Shaping an antibody against a MarR-type helix-turn-helix domain

An arginine on a strand of the target, paired with two antibody aspartates, is the landmark of this site. The target is an HTH marR-type domain-containing protein from Acidihalobacter aeolianus. Every structure here is a model, and each statement about binding comes from a computed assessment of the interface, not an experiment.

Target: MRLTPRQIRALSMLGKNPVSRATLDEHAGCSNSPALIAGLRRMGLALPCTMVPCRDRDGRKTHYGLYRATGDDRRKIAELLGDSE

Starting antibody Fv: VH: QVQLVQSGAEMKKPGSSVKVSCKASGGSSKNFFIDWVRQAPGQGLEWMGGISMLYGTAKYAEKFQGRLTITADRATNTAYMELSSLRFEDTAIYYCARPDVEGPVRLDLAYWGQGTLVTVSS VL: DIVMTQSPLSLPVTPGEPASISCRSNQSLLYRGAINVLNWYLQRPGQSPQVLIYFAEYRIPGVPDRFSGSGSGTDFTLKISRVEAEDVGVYYCMQDLEEPYTFGPGTKVDIK

Predicted complex (target, then binder):
Amino acid sequence: MRLTPRQIRALSMLGKNPVSRATLDEHAGCSNSPALIAGLRRMGLALPCTMVPCRDRDGRKTHYGLYRATGDDRRKIAELLGDSE
Amino acid sequence: QVQLVQSGAEMKKPGSSVKVSCKASGGSSKNFFIDWVRQAPGQGLEWMGGISMLYGTAKYAEKFQGRLTITADRATNTAYMELSSLRFEDTAIYYCARPDVEGPVRLDLAYWGQGTLVTVSS
Amino acid sequence: DIVMTQSPLSLPVTPGEPASISCRSNQSLLYRGAINVLNWYLQRPGQSPQVLIYFAEYRIPGVPDRFSGSGSGTDFTLKISRVEAEDVGVYYCMQDLEEPYTFGPGTKVDIK
């Protein structure tokens, strides 16, 4: 399977750690991470998004979305990145 | 490189006040919350409160309300804590900490200063 | 306030052997049924605390894979699969789900 450079960067991050939408936009070189994630999900990845608590700049509790790779996702990511080389 | 550099050790008498500084440098963001955590000798860690470096809005653990003042100087990127009416049990190492906001998740209390020993004795 | 406890408080170890540290909270740390808001810190002798594990299970980049975190809700474990001399220090669990943020009392890991 041939991956785009954006997909390679996103999969490399998601294979290691949970990743926020903002981080995906910045480091994957994509201005629309929901579309990037939808594409990855069409390849068979789950990539659940969960809300996590944080403090805003005023110290008030808020939350943001965090994409995570499941155990099955990590296995598929390793296969995808290995096959693209 | 994120760094937090604190002011030096202090010797104080009961009933007096201490002011500790924490200068933040490095990283790509200047807009973060600085927390203060203390550690009494041989004891664990205790969160005291914190401040927004952008807005100067401070929050305090209830235990320290009335004795603790946290301030910020955005021009020098420095946070301060001042603890008044010092008691012997306030002898501790005082740490400042800031979040990692440059990585894949926002993680509070990720980078720590070197600590400032405050000794309260007669 | 969320009360954090740890056991054991002192853990003498032989290098190369595994170590296990328990952390408990008096309230669930599970946020929206999905994420446990629990972190693990190591404070080496004479040093500031450093974060090792966040959200109960994720290693900070650069932390060796001999460190692993697990658990959910109120009961959490940090494991070191093979203790090395550099792992000596005090390990703290911490919740930042709600203020005041609170730490466990610490587990001192030391070489026998």

Numbering is sequential along each chain. Antibody residues are marked heavy-chain or light-chain; all others are the target's. The landmark is Arg55, and its partners are heavy-chain Asp35 and Asp108. Each mutant is built on and compared with the template, the best design so far.

Q: Heavy-chain Pro104 rests on Asn17 and hydrogen-bonds through its backbone to Ser20 and Thr23. What follows from heavy-chain Pro104Tyr with Asp108Glu, which alters a partner of Arg55?

A: The pair is predicted to be neutral, so the template stays. The tyrosine keeps those contacts and also packs against Met13 and Thr23, while the glutamate still pairs with Arg55. Both positions seem to have room for a larger side chain.

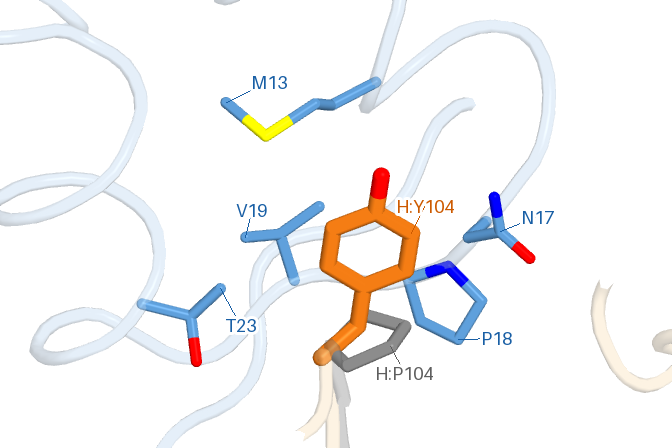
Heavy-chain Pro104Tyr near Met13, Asn17 and Thr23, with the old side chain gray, the new one orange and target residues blue. Throughout, dashed lines are the polar contacts of just the one model drawn; the text counts only contacts that most of the models share.

Q: Heavy-chain Ser52 hydrogen-bonds to the Arg57 backbone, and light-chain Tyr54, in the framework, to Asn17. How do heavy-chain Ser52Glu and light-chain Tyr54Asp fare?

A: The calculation strongly disfavors them and finds no reliable pose. The glutamate might be repelled by nearby Asp58, but either mutation could be responsible.

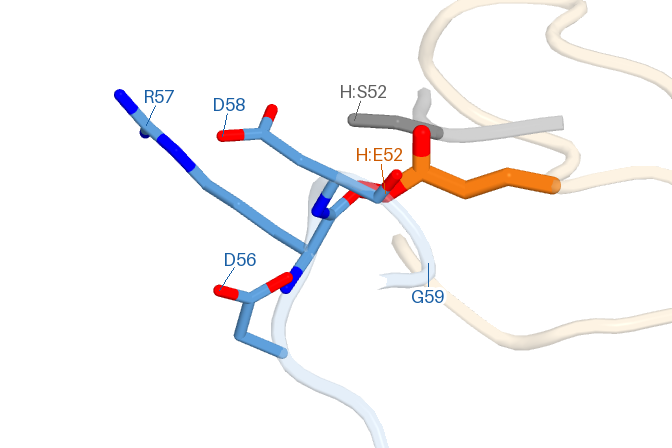
Heavy-chain Ser52Glu beside Asp56, Arg57, Asp58 and Gly59.

Q: Light-chain Tyr101 lies against Arg55 and Lys61 and hydrogen-bonds to the latter. What does light-chain Tyr101Phe do?

A: Predicted affinity is essentially unchanged, and the template stands. The ring stays on Arg55 while contact with Lys61 disappears, suggesting that the hydroxyl is dispensable.

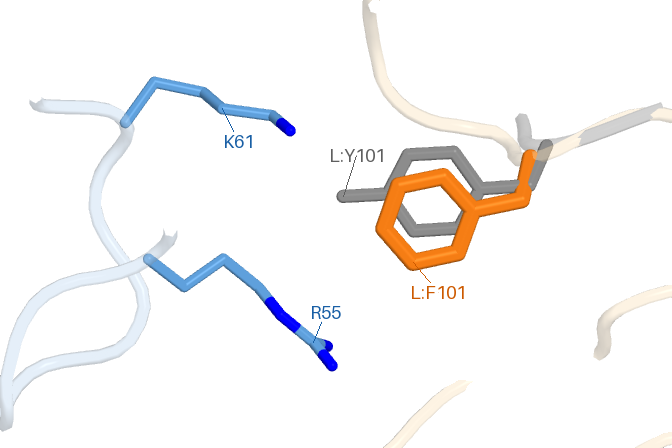
Light-chain Tyr101Phe with Arg55 and Lys61.

Q: Heavy-chain Tyr55, in CDR-H2, leans on Arg57. What is the effect of heavy-chain Tyr55Lys?

A: This mutant is predicted to bind more tightly and becomes the template. The lysine forms a salt bridge with Asp58. Heavy-chain Ser52 now packs against Asp58, heavy-chain Leu54 covers Arg57, and light-chain Glu99 pairs with Arg55. Giving Asp58 a polar partner probably helps, as may these surrounding adjustments.

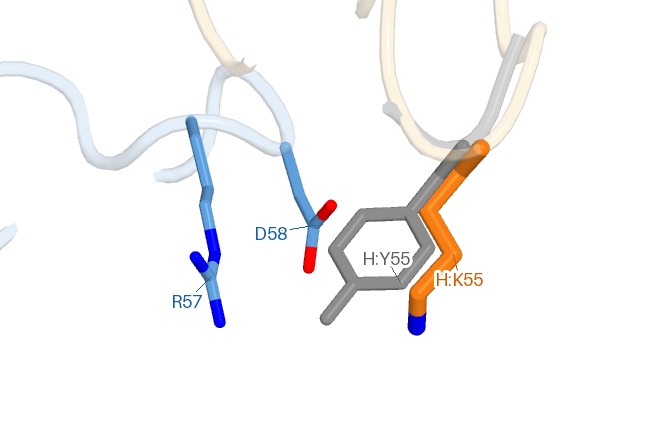
Heavy-chain Tyr55Lys next to Arg57 and Asp58.

Q: Light-chain Arg32 sits against His63. Does light-chain Arg32Thr change anything?

A: The modelled interaction holds steady, and the mutation is not kept. The threonine hydrogen-bonds to the Met51 backbone instead, apparently an even trade.

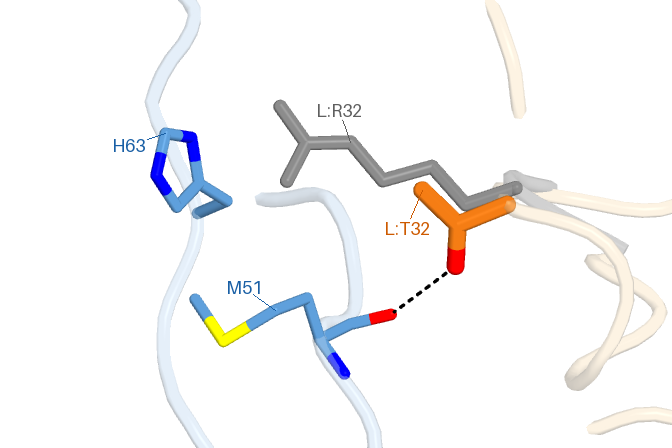
Light-chain Arg32Thr near Met51 and His63.

Q: Heavy-chain Asn31 grazes Arg57, heavy-chain Arg106 contacts Cys54 and Tyr64, and light-chain Tyr58 covers Pro18. What comes of heavy-chain Asn31Ile and Arg106Ile with light-chain Tyr58Phe?

A: Predicted affinity decreases. The new residues touch Arg57, Tyr64 and Pro18 respectively, but the Cys54 contact goes, and heavy-chain Phe33 and Ser52 stop packing against Asp58. Those losses may matter, though no single mutation can be blamed.

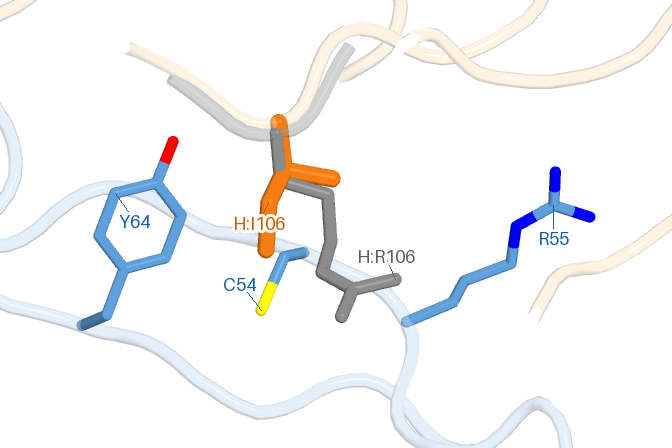
Heavy-chain Arg106Ile among Cys54, Arg55 and Tyr64.

Q: In the template, heavy-chain Pro104 makes a backbone hydrogen bond to Ser20, light-chain Ile35 packs against Thr50 and Val52, and light-chain Arg59 brushes Asn17. How about heavy-chain Pro104Ala with light-chain Ile35Thr and Arg59Asp?

A: The set is predicted to be deleterious. The alanine preserves the backbone bond and adds one to Thr23, and the aspartate remains marginal. The threonine reaches only Val52, and heavy-chain Val105 leaves Pro18. Poorer nonpolar packing is one possible cause.

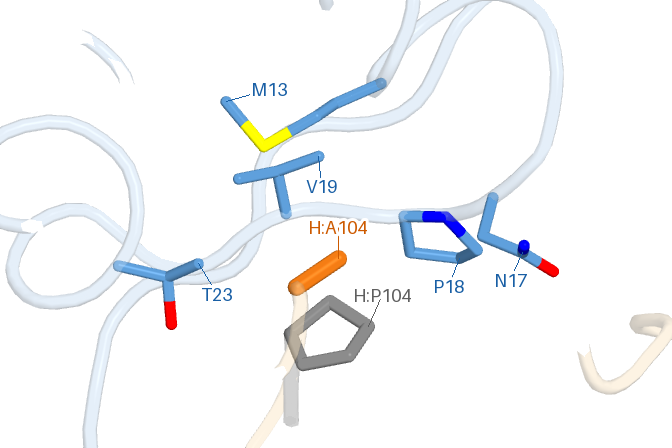
Heavy-chain Pro104Ala near Asn17, Pro18 and Thr23.

Q: Heavy-chain Lys59 hydrogen-bonds to the Gly59 backbone and heavy-chain Pro104 to that of Ser20, while light-chain Tyr54 now only skims Asn17 and Pro18. What happens with heavy-chain Lys59Leu and Pro104Phe plus light-chain Tyr54Val?

A: The modelled interaction gets weaker. The leucine touches Gly59 but cannot supply the hydrogen bond, the valine has no stable contact, and light-chain Glu99 releases Arg55. The phenylalanine keeps the Ser20 bond and rests on Asn17. Since tyrosine was tolerated there, the other mutations seem likelier causes.

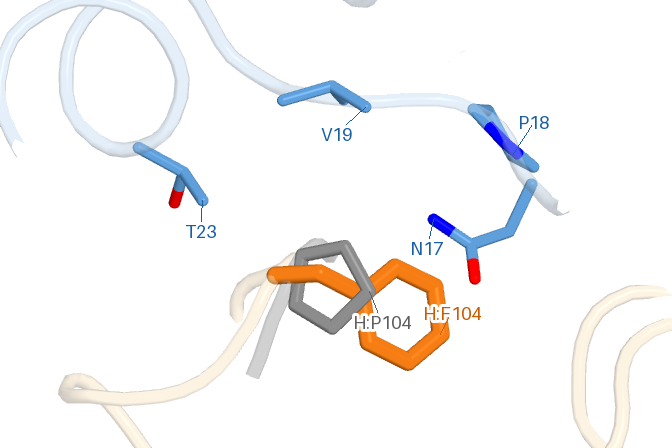
Heavy-chain Pro104Phe with Asn17, Pro18, Val19 and Thr23.

Q: Heavy-chain Asp108 pairs with Arg55, light-chain Tyr31 spans Met51, Val52 and Pro53, and light-chain Tyr54 skims Asn17 and Pro18. What results from heavy-chain Asp108Pro with light-chain Tyr31Val and Tyr54Pro?

A: Predicted affinity decreases sharply, with no dependable pose. The mutant removes an acid and two aromatic rings, and its prolines could distort the backbone. These effects cannot be separated.

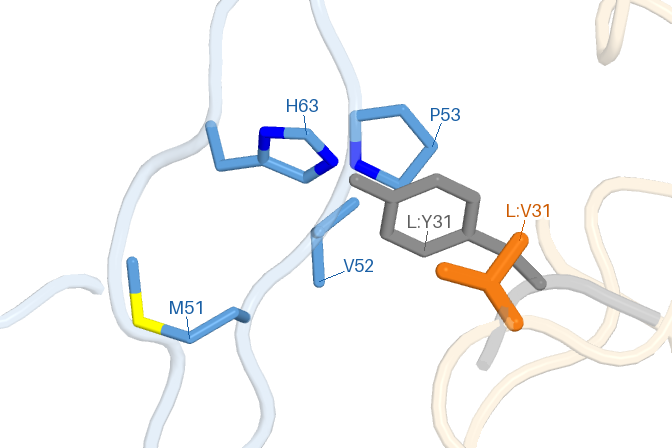
Light-chain Tyr31Val beside Met51, Val52, Pro53 and His63.

Q: Light-chain Tyr54 makes only glancing contact with Asn17 and Pro18. What does light-chain Tyr54Arg do alone?

A: It is predicted to be highly deleterious, leaving no convincing pose. Such light contacts do not explain this. The ring may support neighboring antibody loops, which would also fit the poor results of the mutants carrying aspartate, valine or proline here.

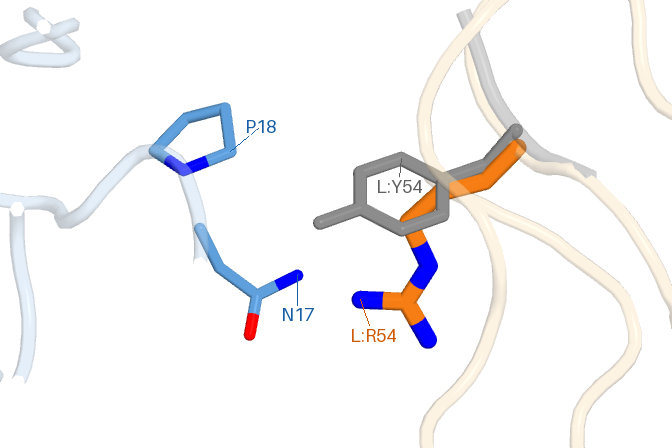
Light-chain Tyr54Arg near Asn17 and Pro18, with the mutant laid onto the earlier design's pose.

Q: Heavy-chain Arg106 packs against Cys54 and Tyr64 and bonds to Tyr64 through its backbone; light-chain Ile35 touches Thr50 and Val52. How do heavy-chain Arg106Asp and light-chain Ile35Val compare with the template?

A: The mutant is predicted to bind far more weakly, and its placement is uncertain. Reversing a charge while shortening the side chain is the more drastic change, though this pair alone cannot settle the cause.

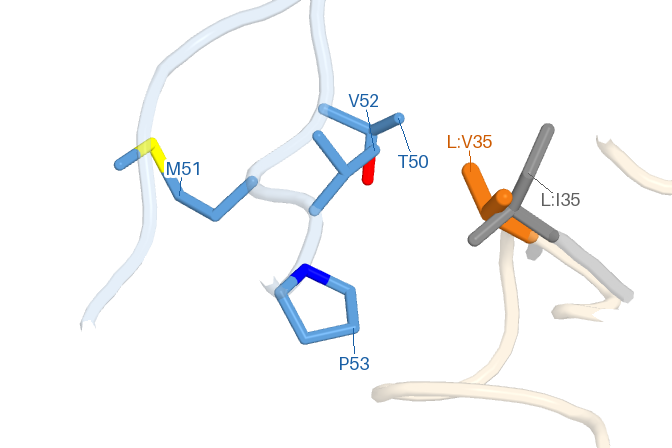
Light-chain Ile35Val facing Thr50, Met51, Val52 and Pro53.

Q: Heavy-chain Phe32 grazes Arg57, heavy-chain Leu54 packs against it, and heavy-chain Lys55 pairs with Asp58. What is expected of heavy-chain Phe32Tyr, Leu54Glu and Lys55Ser?

A: Together they are predicted to be neutral, and the template is retained. The tyrosine stays peripheral, the glutamate forms a salt bridge with Arg57, and the serine hydrogen-bonds to Asp58. One ion pair may simply substitute for another.

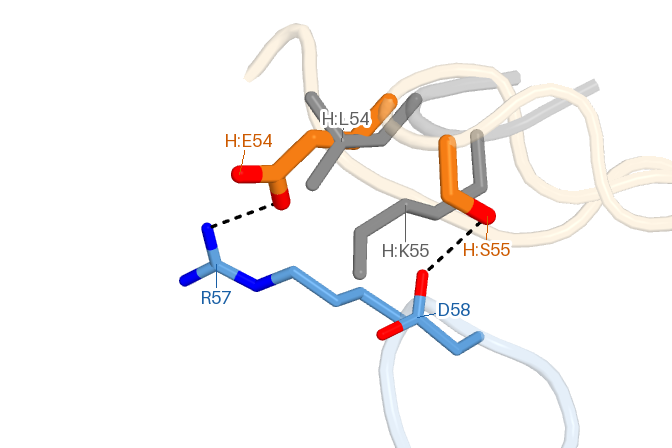
Heavy-chain Leu54Glu and Lys55Ser with Arg57 and Asp58.

Q: Heavy-chain Leu54 lies on Arg57, while light-chain Tyr101 hydrogen-bonds to Arg55 and Lys61. What about heavy-chain Leu54Arg with light-chain Tyr101Phe?

A: The calculation favors this pair, and both enter the template. Although close to the like charge of Arg57, the new arginine takes over the Asp58 salt bridge from heavy-chain Lys55. Heavy-chain Ser52 shifts its hydrogen bond to Asp58, and the phenylalanine stays on Arg55. Light-chain Tyr101Phe was neutral on an earlier template, so the arginine probably supplies the gain.

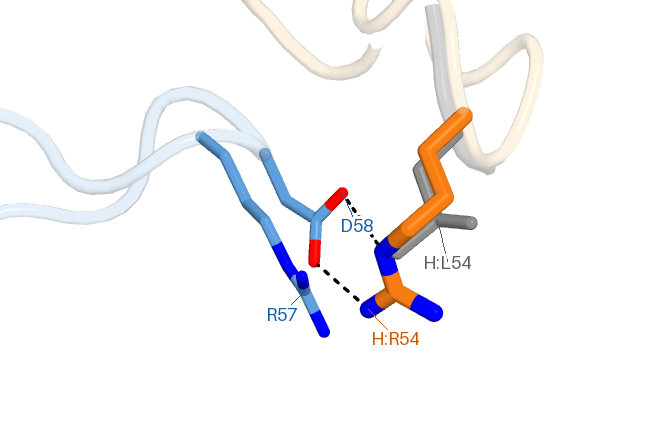
Heavy-chain Leu54Arg beside Arg57 and Asp58.

Q: Light-chain Ile35 still contacts Thr50 and Val52. What does light-chain Ile35Val do by itself?

A: Predicted affinity barely moves, so isoleucine stays. The valine keeps Val52 and loses Thr50, apparently at little cost. This points to heavy-chain Arg106Asp as the cause of the earlier large drop, although the template has since changed.

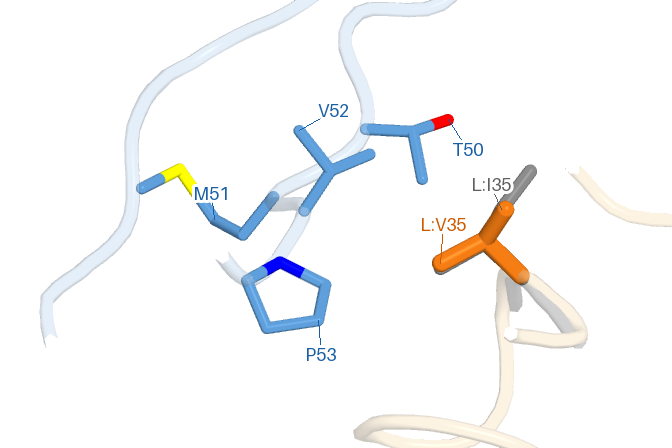
Light-chain Ile35Val alongside Thr50, Met51, Val52 and Pro53.

Q: Heavy-chain Arg54 pairs with Asp58 and touches Arg57, and heavy-chain Arg106 contacts Cys54 and Tyr64. Where do heavy-chain Arg54Glu and Arg106Gln lead?

A: The calculation disfavors them. The glutamate pairs with Arg57 and the glutamine holds Tyr64, but Asp58 loses its salt bridge and its contacts with heavy-chain Ser52 and Lys55. Abandoning Asp58 is a plausible reason, as is losing the charge at heavy-chain position 106.

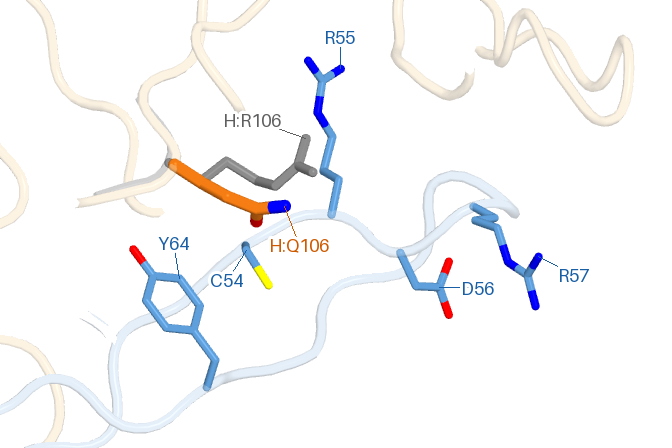
Heavy-chain Arg106Gln near Cys54, Arg55 and Tyr64.

Q: Heavy-chain Arg106 touches Cys54 and bonds to Tyr64, heavy-chain Leu107 has no lasting target contact, and light-chain Val37 meets Pro53. What do heavy-chain Arg106Lys and Leu107Asp do with light-chain Val37Phe?

A: Predicted affinity increases, and all three join the template. The lysine packs against Tyr64, the phenylalanine against Pro53, and the aspartate still makes no stable contact. Heavy-chain Ser29 and the heavy-chain Phe33 backbone gain hydrogen bonds to Arg57, heavy-chain Arg54 no longer crowds it, and light-chain Ile35 reaches Leu66, while the Ser20 bond is lost. The antibody may seat better overall, but the credit cannot be divided.

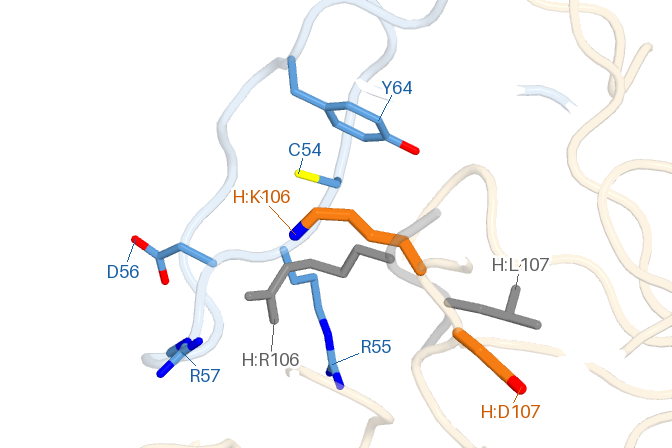
Heavy-chain Arg106Lys and Leu107Asp with Cys54, Arg55, Asp56, Arg57 and Tyr64.

This mutant is the best overall, carrying heavy-chain Leu54Arg, Tyr55Lys, Arg106Lys and Leu107Asp and light-chain Val37Phe and Tyr101Phe. It is predicted to bind much more tightly than the starting antibody, with moderate confidence in the modelled interface.

Final antibody Fv: VH: QVQLVQSGAEMKKPGSSVKVSCKASGGSSKNFFIDWVRQAPGQGLEWMGGISMRKGTAKYAEKFQGRLTITADRATNTAYMELSSLRFEDTAIYYCARPDVEGPVKDDLAYWGQGTLVTVSS VL: DIVMTQSPLSLPVTPGEPASISCRSNQSLLYRGAINFLNWYLQRPGQSPQVLIYFAEYRIPGVPDRFSGSGSGTDFTLKISRVEAEDVGVYYCMQDLEEPFTFGPGTKVDIK

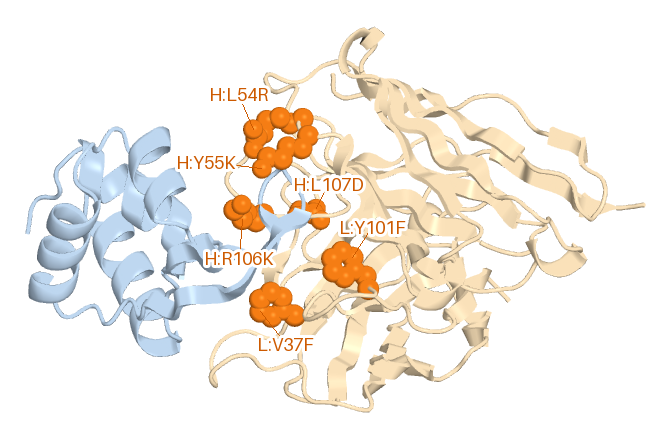
The whole final complex, target pale blue and antibody pale orange, with side chains that differ from the start as orange spheres.

The predictions favor surrounding Arg55 with acids, at heavy-chain positions 35 and 108 and light-chain position 99, and with aromatic rings, at heavy-chain position 33 and light-chain position 101. For Asp58 they favor basic side chains at heavy-chain positions 54 and 55, supported by the small hydroxyl of heavy-chain Ser52. Neighboring Arg57 and Gly59 take hydrogen bonds from heavy-chain Ser29 and Lys59 respectively.

The patch of Pro18, Val52, Pro53 and Leu66 suits aromatic or aliphatic residues at light-chain positions 31, 35, 37, 55 and 58. Beside Tyr64, a long basic residue at heavy-chain position 106 appears preferred. The calculations argue against replacing light-chain Tyr54, especially with arginine, and, less certainly because mutations were combined, against acids at heavy-chain positions 52 and 106 or stripping Asp58 of its partners.